The starting design is a 65-residue minibinder whose two helices and N-terminal loop rest against the strands of its target, a WYL domain-containing protein from Chitinimonas taiwanensis.

Target: MPRIDVRRIALFGRYLEFDQVLQRITYREVWVLGVKITRCWHYDQVKELVYPKNIDRLEWIVFLFHDGKMLKLEARNFFISEVLELANEYMPNAPSRQVRSAIEVYQYDED

Starting binder: VFDSDLNDREFREVDRSLREALRQAMAAMAKAGPGGRRVLAAMVRVDMRKYRRIARRYERRKRRQ

Predicted structure:
């Protein structure tokens, strides 16, 4: 199973896992006191990948899900180019949208 | 820029996990010297800041429903 653990925070990391067998994304973060947040989505739940038009400066990527949830990943915590490459490999049919700024993600989401 | 909003079940699980972590931190502080208590208090403050951020977003979403 491929697994990506991209961490830029010194105390505790965040990681993202693409699971080829279960066809799902797992996001996990662990807080300083050991509080764990784990969230999972099947690949079919991904409505759209949203990221900046300038692929030379990938500072963030958003996984927009059909249930209205979002998973936003930032360059301070993840290698965004690697996340995008894996998303394209494991979810090749997922639609994508490139925008000029993060504000444009909100234009289509009422969260 | 922003984290995913939590649904009711997810928020209760975070709240439950934090309550357990705080209980353990309080027990550890009772055994610690003054320096250890300061470190543990700082750790509590970090996680409480994260929790307050999540709780504000959760409460805002609930008000819109």

All structures and binding outcomes here are computational estimates, and none has been measured.

The binder's loop runs past target Arg39, Met70 and Lys72. Its first helix lies against target Leu33, Val35, Ile37 and Arg39, and its second covers target Trp31, Val32 and Leu33. Each candidate makes substitutions in the running best binder and is compared with it.

What does Asp47 to Phe do in the second helix, where the aspartate touches target Trp31 and hydrogen-bonds to the backbone of Val32 and Leu33?

Prediction: Predicted affinity is far lower, and the binder cannot be placed reliably. A phenyl ring is bulky and cannot make those hydrogen bonds, which probably matters against this target loop.

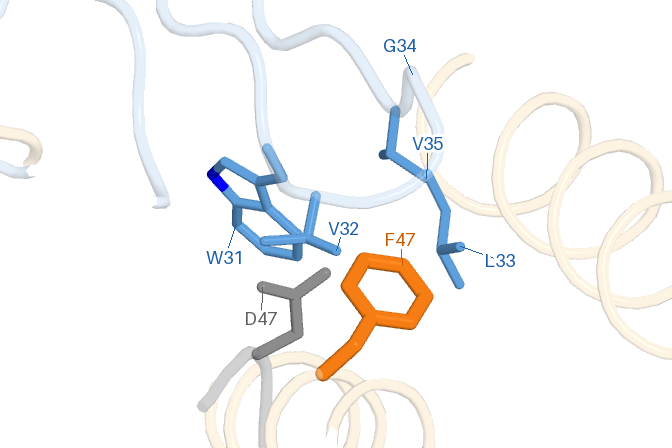
Asp47 to Phe beside target Trp31, Val32 and Leu33, with the old side chain gray, the new one orange and target residues blue. The close-ups each come from a single predicted structure, whose polar contacts are dashed; some don't hold up in repeat predictions, and the text doesn't count them.

How does Leu18 to Ala fare, shortening a first-helix side chain that touches target Val35?

Prediction: Predicted binding is essentially unchanged, and the running best stays. Alanine still reaches Val35, while binder Ala25 meets target Leu33, so leucine's bulk seems dispensable.

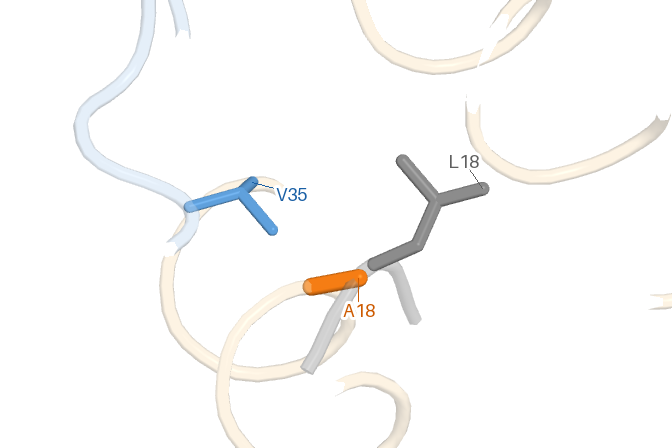
Leu18 to Ala beside target Val35.

What about Leu18 to Ile, Asp47 to Tyr and Tyr51 to Phe, at positions touching target Val35, the Val32 loop and Trp31, respectively?

Prediction: This candidate is expected to be a much weaker binder, with no dependable placement. Another ring at position 47 is the likely cause, though the effects cannot be separated.

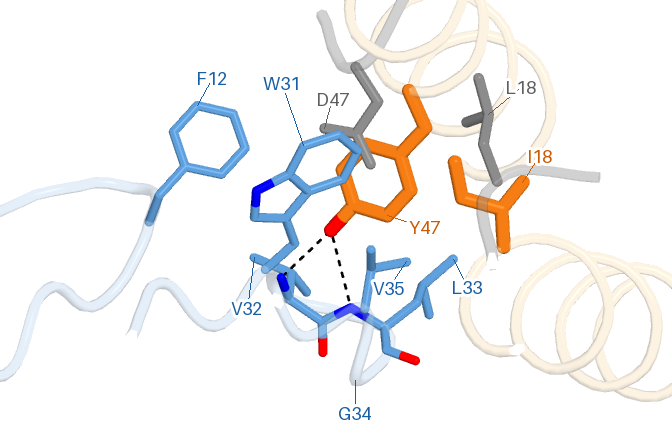
Asp47 to Tyr and Leu18 to Ile near target Trp31, Val32, Leu33 and Val35.

Binder Asn7, in the loop, only grazes target Lys69. What follows from Asn7 to Asp?

Prediction: Predicted binding is improved, and Asp7 joins the running best. It forms a salt bridge with Lys69, suggesting a benefit from adding negative charge with little change in shape.

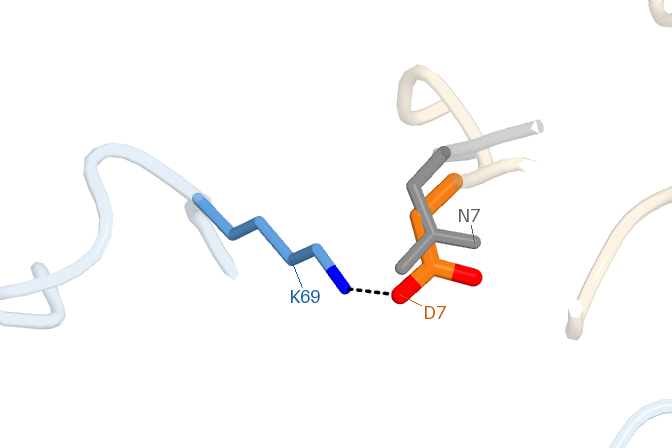
Asn7 to Asp beside target Lys69.

What happens with Ser4 to Tyr, Ala55 to Lys and Arg61 to Phe? The loop serine hydrogen-bonds to target Arg39 and the Met70 backbone; the two second-helix residues make no lasting contact.

Prediction: Predicted affinity is higher, and all three are carried forward. The binder shifts, with Tyr4 lying against target Tyr27, Ile37 and Leu71 and hydrogen-bonding to Glu29. Phe61 meets target Gly68 and Lys69, while Lys55 stays free. Binder Asp3 pairs backbones with target Lys72, and binder Phe2 reaches target Leu73 and Phe78. The new rings plausibly bury more surface, but no single substitution can be credited.

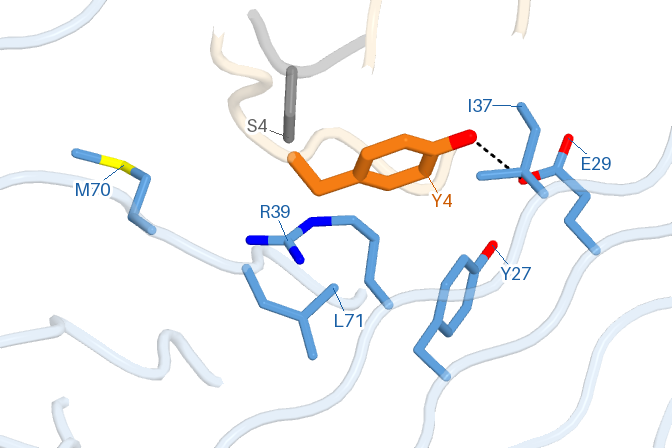
Ser4 to Tyr among target Tyr27, Glu29, Ile37 and Leu71.

How do Asp5 to Met, Val44 to Ile and Asp47 to Gly combine? Loop residue Asp5 touches target Lys69 and bonds to the Met70 backbone, Val44 grazes target Leu33, and Asp47 holds the target's Val32 loop.

Prediction: The combination is computed to be unfavorable. All three new residues make only faint contact, and the binder shifts, losing its backbone pairing with target Lys72. New bonds elsewhere apparently fail to replace those of the aspartates.

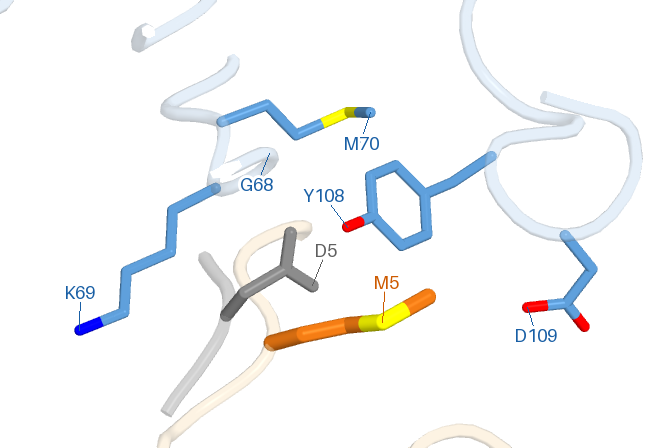
Asp5 to Met near target Gly68, Lys69 and Met70.

Does Val1 to Gln matter, at a terminus that just brushes target Glu74, Arg76 and Asn77?

Prediction: Predicted affinity is about the same, so Val1 stays. Glutamine rests against Arg76, but some second-helix contacts with the target's C-terminal end disappear, perhaps offsetting the gain.

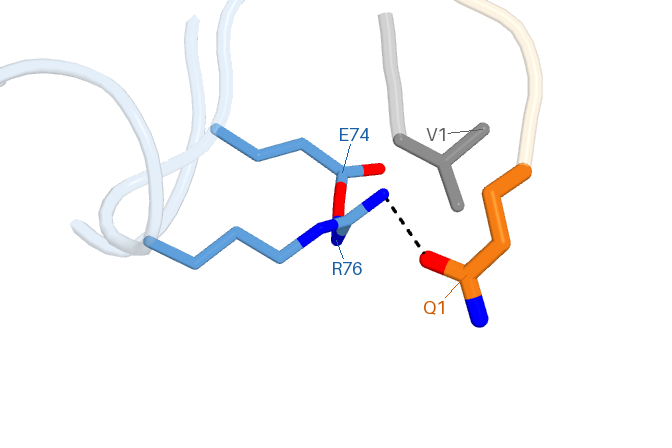
Val1 to Gln near target Glu74 and Arg76, with the old binder laid onto the new pose.

What comes of Asp7 to Trp, replacing the salt-bridge partner of target Lys69?

Prediction: Predicted binding is greatly reduced. Tryptophan touches Lys69 and bonds to the target's Asp67 backbone, but the binder shifts and its pairing with target Lys72 goes. Lost charge and added bulk may both contribute.

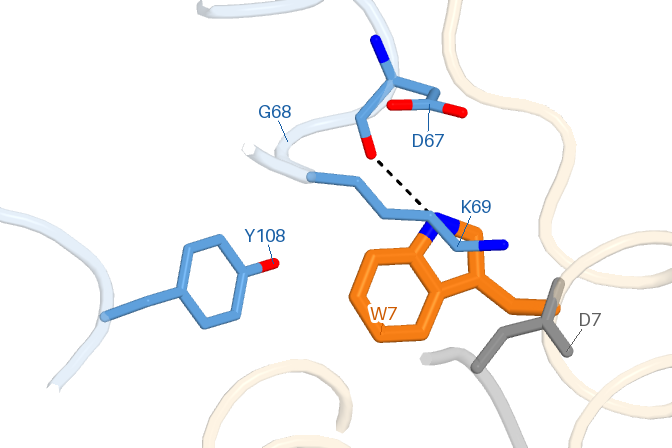
Asp7 to Trp near target Asp67, Gly68 and Lys69.

Binder Arg60, in the second helix, bonds to the backbone of target Glu110 and forms a salt bridge with Asp111. What does Arg60 to Ser do?

Prediction: The substitution is computed to be neutral and is not kept. Serine makes no stable contact, suggesting that these peripheral polar interactions add little.

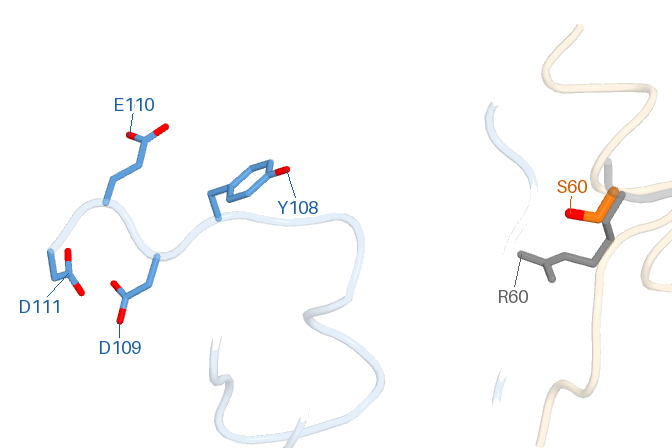
Arg60 to Ser near target Asp109, Glu110 and Asp111.

And Ile54 to Val, where the second helix leans on target Trp31?

Prediction: Predicted binding is roughly unchanged, and Ile54 remains. Valine keeps the contact, so a smaller branched hydrophobic residue appears sufficient.

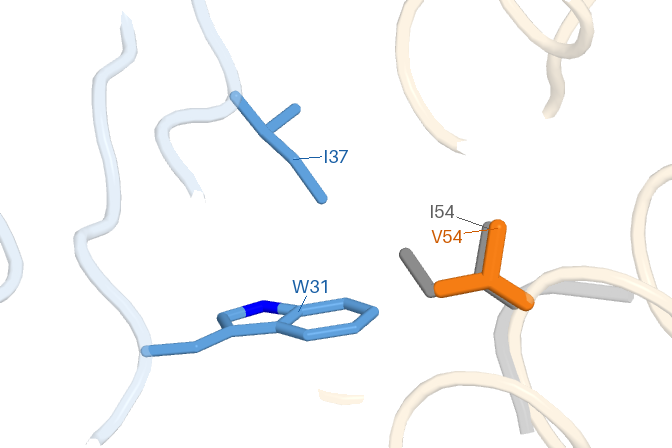
Ile54 to Val beside target Trp31 and Ile37.

What is the effect of Ala21 to Gly, at a first-helix position lightly touching target Leu33 and Val35?

Prediction: A weaker binder is expected. Glycine only brushes Leu33, yet contacts are gained elsewhere, so contacts explain little. Its flexibility may destabilize the helix.

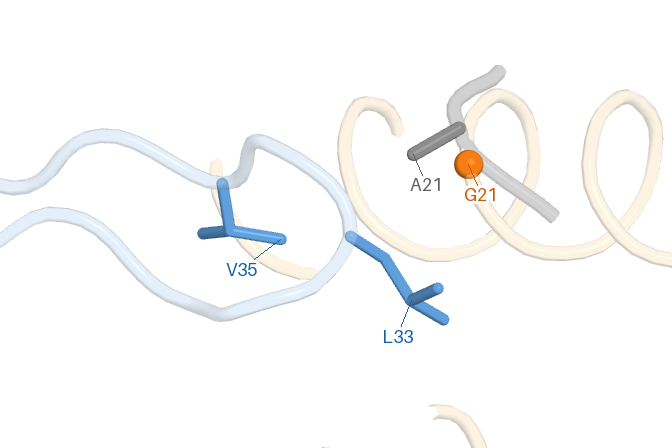
Ala21 to Gly near target Leu33 and Val35.

What about Ala25 to Ile, Lys50 to Ala and Phe61 to Tyr? Among these helix residues, Ala25 grazes target Leu33, Lys50 touches target Trp31 near the like-charged Arg14, and Phe61 covers target Gly68 and Lys69.

Prediction: Predicted affinity is lower. Ile25 meets Leu33 and Ala50 still touches Trp31, while Tyr61 loses Gly68. That loss or the shorter side chain at position 50 could be responsible; neither is isolated.

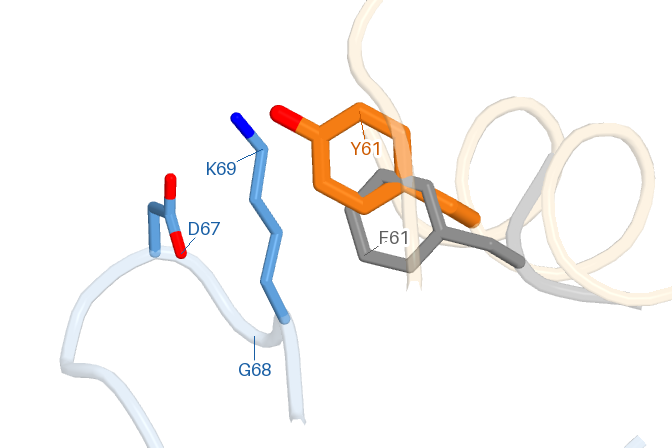
Phe61 to Tyr near target Asp67, Gly68 and Lys69.

How does Asp5 to Glu fare, lengthening the loop residue that touches target Lys69 and bonds to the Met70 backbone?

Prediction: Predicted binding is reduced. The glutamate's backbone bonds to target Arg39 instead, and binder Asp3 loses its pairing with target Lys72. With charge preserved, the extra length probably disturbs the loop's fit.

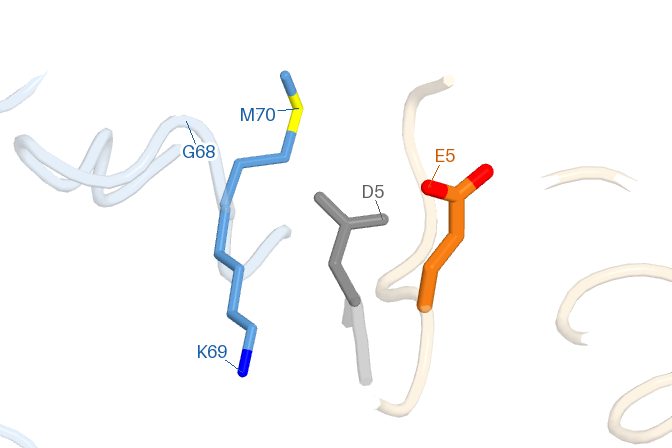
Asp5 to Glu beside target Gly68, Lys69 and Met70.

Binder Glu10, in the first helix, forms salt bridges with target Arg39 and Lys69. What follows from Glu10 to Ser?

Prediction: This is expected to be a stronger binder and becomes the running best. Serine only skims target Thr38 and Arg39, but binder Asp7 now pairs with Arg39 rather than Lys69. Binder Tyr4 gains a hydrogen bond to target Trp31, and binder Phe2 trades target Leu73 and Phe78 for Met70. The smaller residue may let the loop settle better.

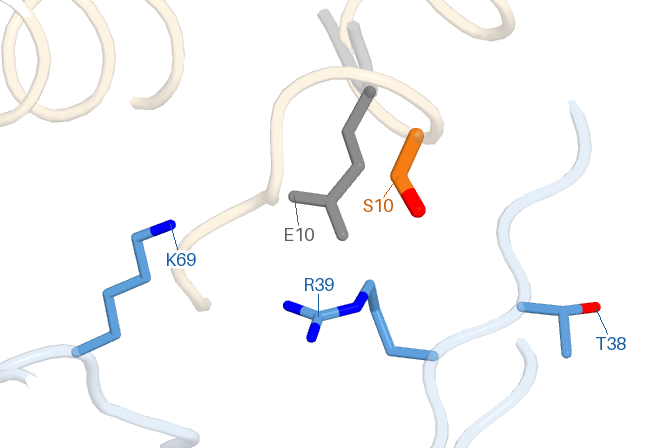
Glu10 to Ser near target Thr38, Arg39 and Lys69.

With that salt bridge to target Arg39 in place, what does Asp7 to Ala do?

Prediction: Predicted affinity is much lower, and no reliable arrangement emerges. Alanine adds no bulk, which points to the missing carboxylate.

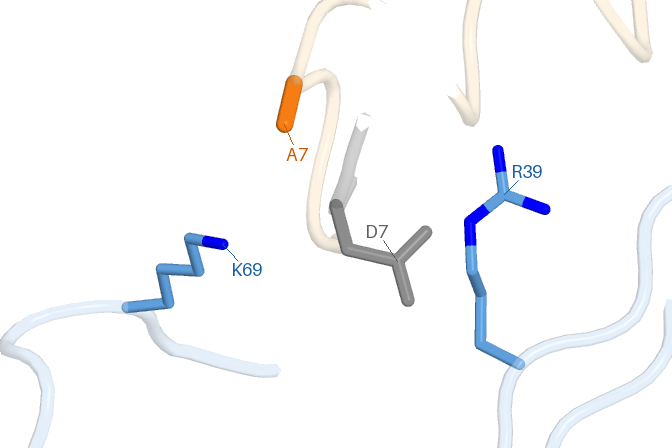
Asp7 to Ala near target Arg39 and Lys69.

What happens with Leu6 to Ile, Asp47 to Glu and Tyr51 to Leu? Loop residue Leu6 touches target Ile37 and Arg39, Asp47 bonds to target Val32 and Leu33, and Tyr51 lies against target Trp31.

Prediction: The set is computed to be strongly unfavorable. Ile6 loses Ile37, while Glu47 and Leu51 keep their partners. Binder Phe2 also leaves target Lys72, and binder Val44 leaves target Leu33. Several small misfits may add up.

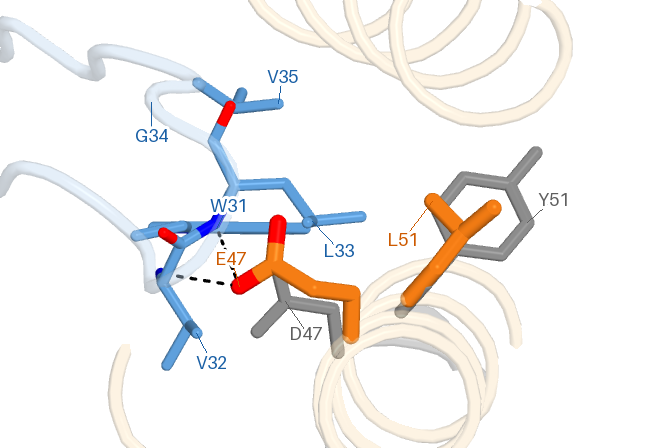
Asp47 to Glu and Tyr51 to Leu near target Trp31, Val32 and Leu33.

What does Asp47 to Glu do alone, against target Trp31, Val32 and Leu33?

Prediction: Predicted binding is reduced, though less than with the trio, implying that its other substitutions added harm. Glutamate keeps the same contacts and hydrogen bonds, so these do not explain the drop; its longer chain may be costlier to hold in place.

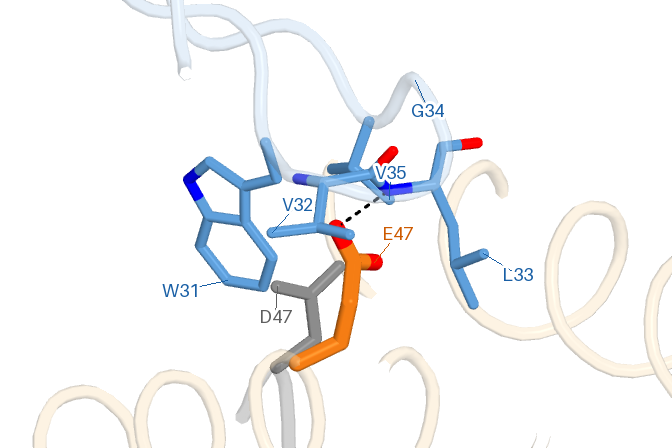
Asp47 to Glu beside target Trp31, Val32 and Leu33.

How do Asp7 to Ser, Val14 to Phe and Met43 to Leu fare together? Asp7 pairs with target Arg39, first-helix Val14 touches target Trp31 and Ile37, and second-helix Met43 touches target Val32 and Leu33.

Prediction: The candidate is expected to be a weaker binder. Ser7 touches Arg39 without a salt bridge, Phe14 adds target Val35, and Leu43 keeps only Leu33. Binder Tyr4 also loses its bond to Trp31. The missing charge is a plausible but unproven cause.

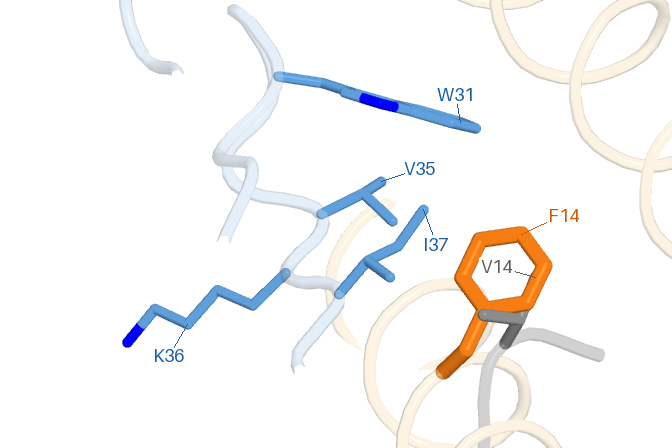
Val14 to Phe among target Trp31, Val35 and Ile37.

And Met43 to Leu by itself, where methionine contacts target Val32 and Leu33?

Prediction: Predicted affinity holds about level, and Met43 stays. Leucine keeps Val32, while the backbone of binder Leu6 bonds to target Lys69. The preceding loss therefore probably involves position 7 or 14.

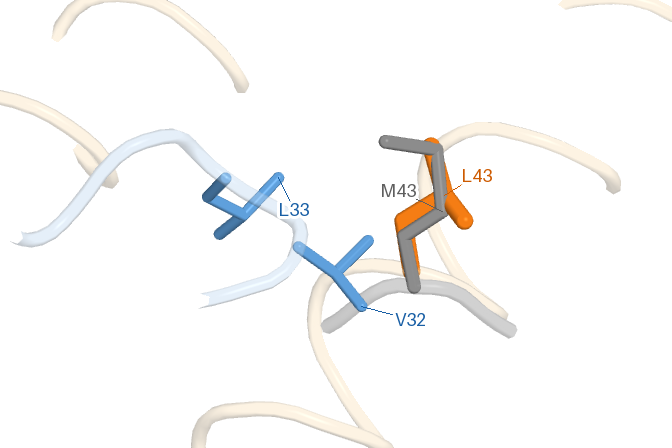
Met43 to Leu beside target Val32 and Leu33.

The overall best design carries Ser4 to Tyr, Asn7 to Asp, Glu10 to Ser, Ala55 to Lys and Arg61 to Phe. It is expected to be a much stronger binder than the start, and its interface is modelled with confidence.

Final binder: VFDYDLDDRSFREVDRSLREALRQAMAAMAKAGPGGRRVLAAMVRVDMRKYRRIKRRYERFKRRQ

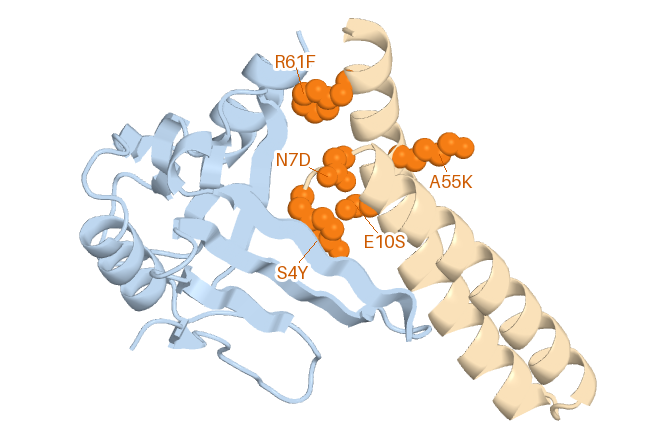
The whole final complex, with the target pale blue, the binder pale orange and side chains that differ from the start as orange spheres.

What does this target want from a binder? The predictions favor a loop that pairs backbones with the target strand at Met70 and Lys72, together with three short acidic side chains: binder Asp5 beside target Met70, Asp7 at target Arg39, and Asp47 at the backbone of target Val32 and Leu33. They also prefer serine to glutamate at binder position 10.

Hydrophobic contacts surround these anchors. Binder Tyr4, Leu6 and Val14 cover target Ile37, binder Tyr51 and Ile54 meet target Trp31, and binder Phe61 lies over target Gly68 and Lys69, although Tyr4 and Phe61 are supported only as part of a group. Binder positions 1, 18, 43, 54 and 60 tolerate the single substitutions tried. The predictions argue against a ring at 47, lengthening Asp5 or Asp47, removing the charge at 7, and glycine in the helix at 21.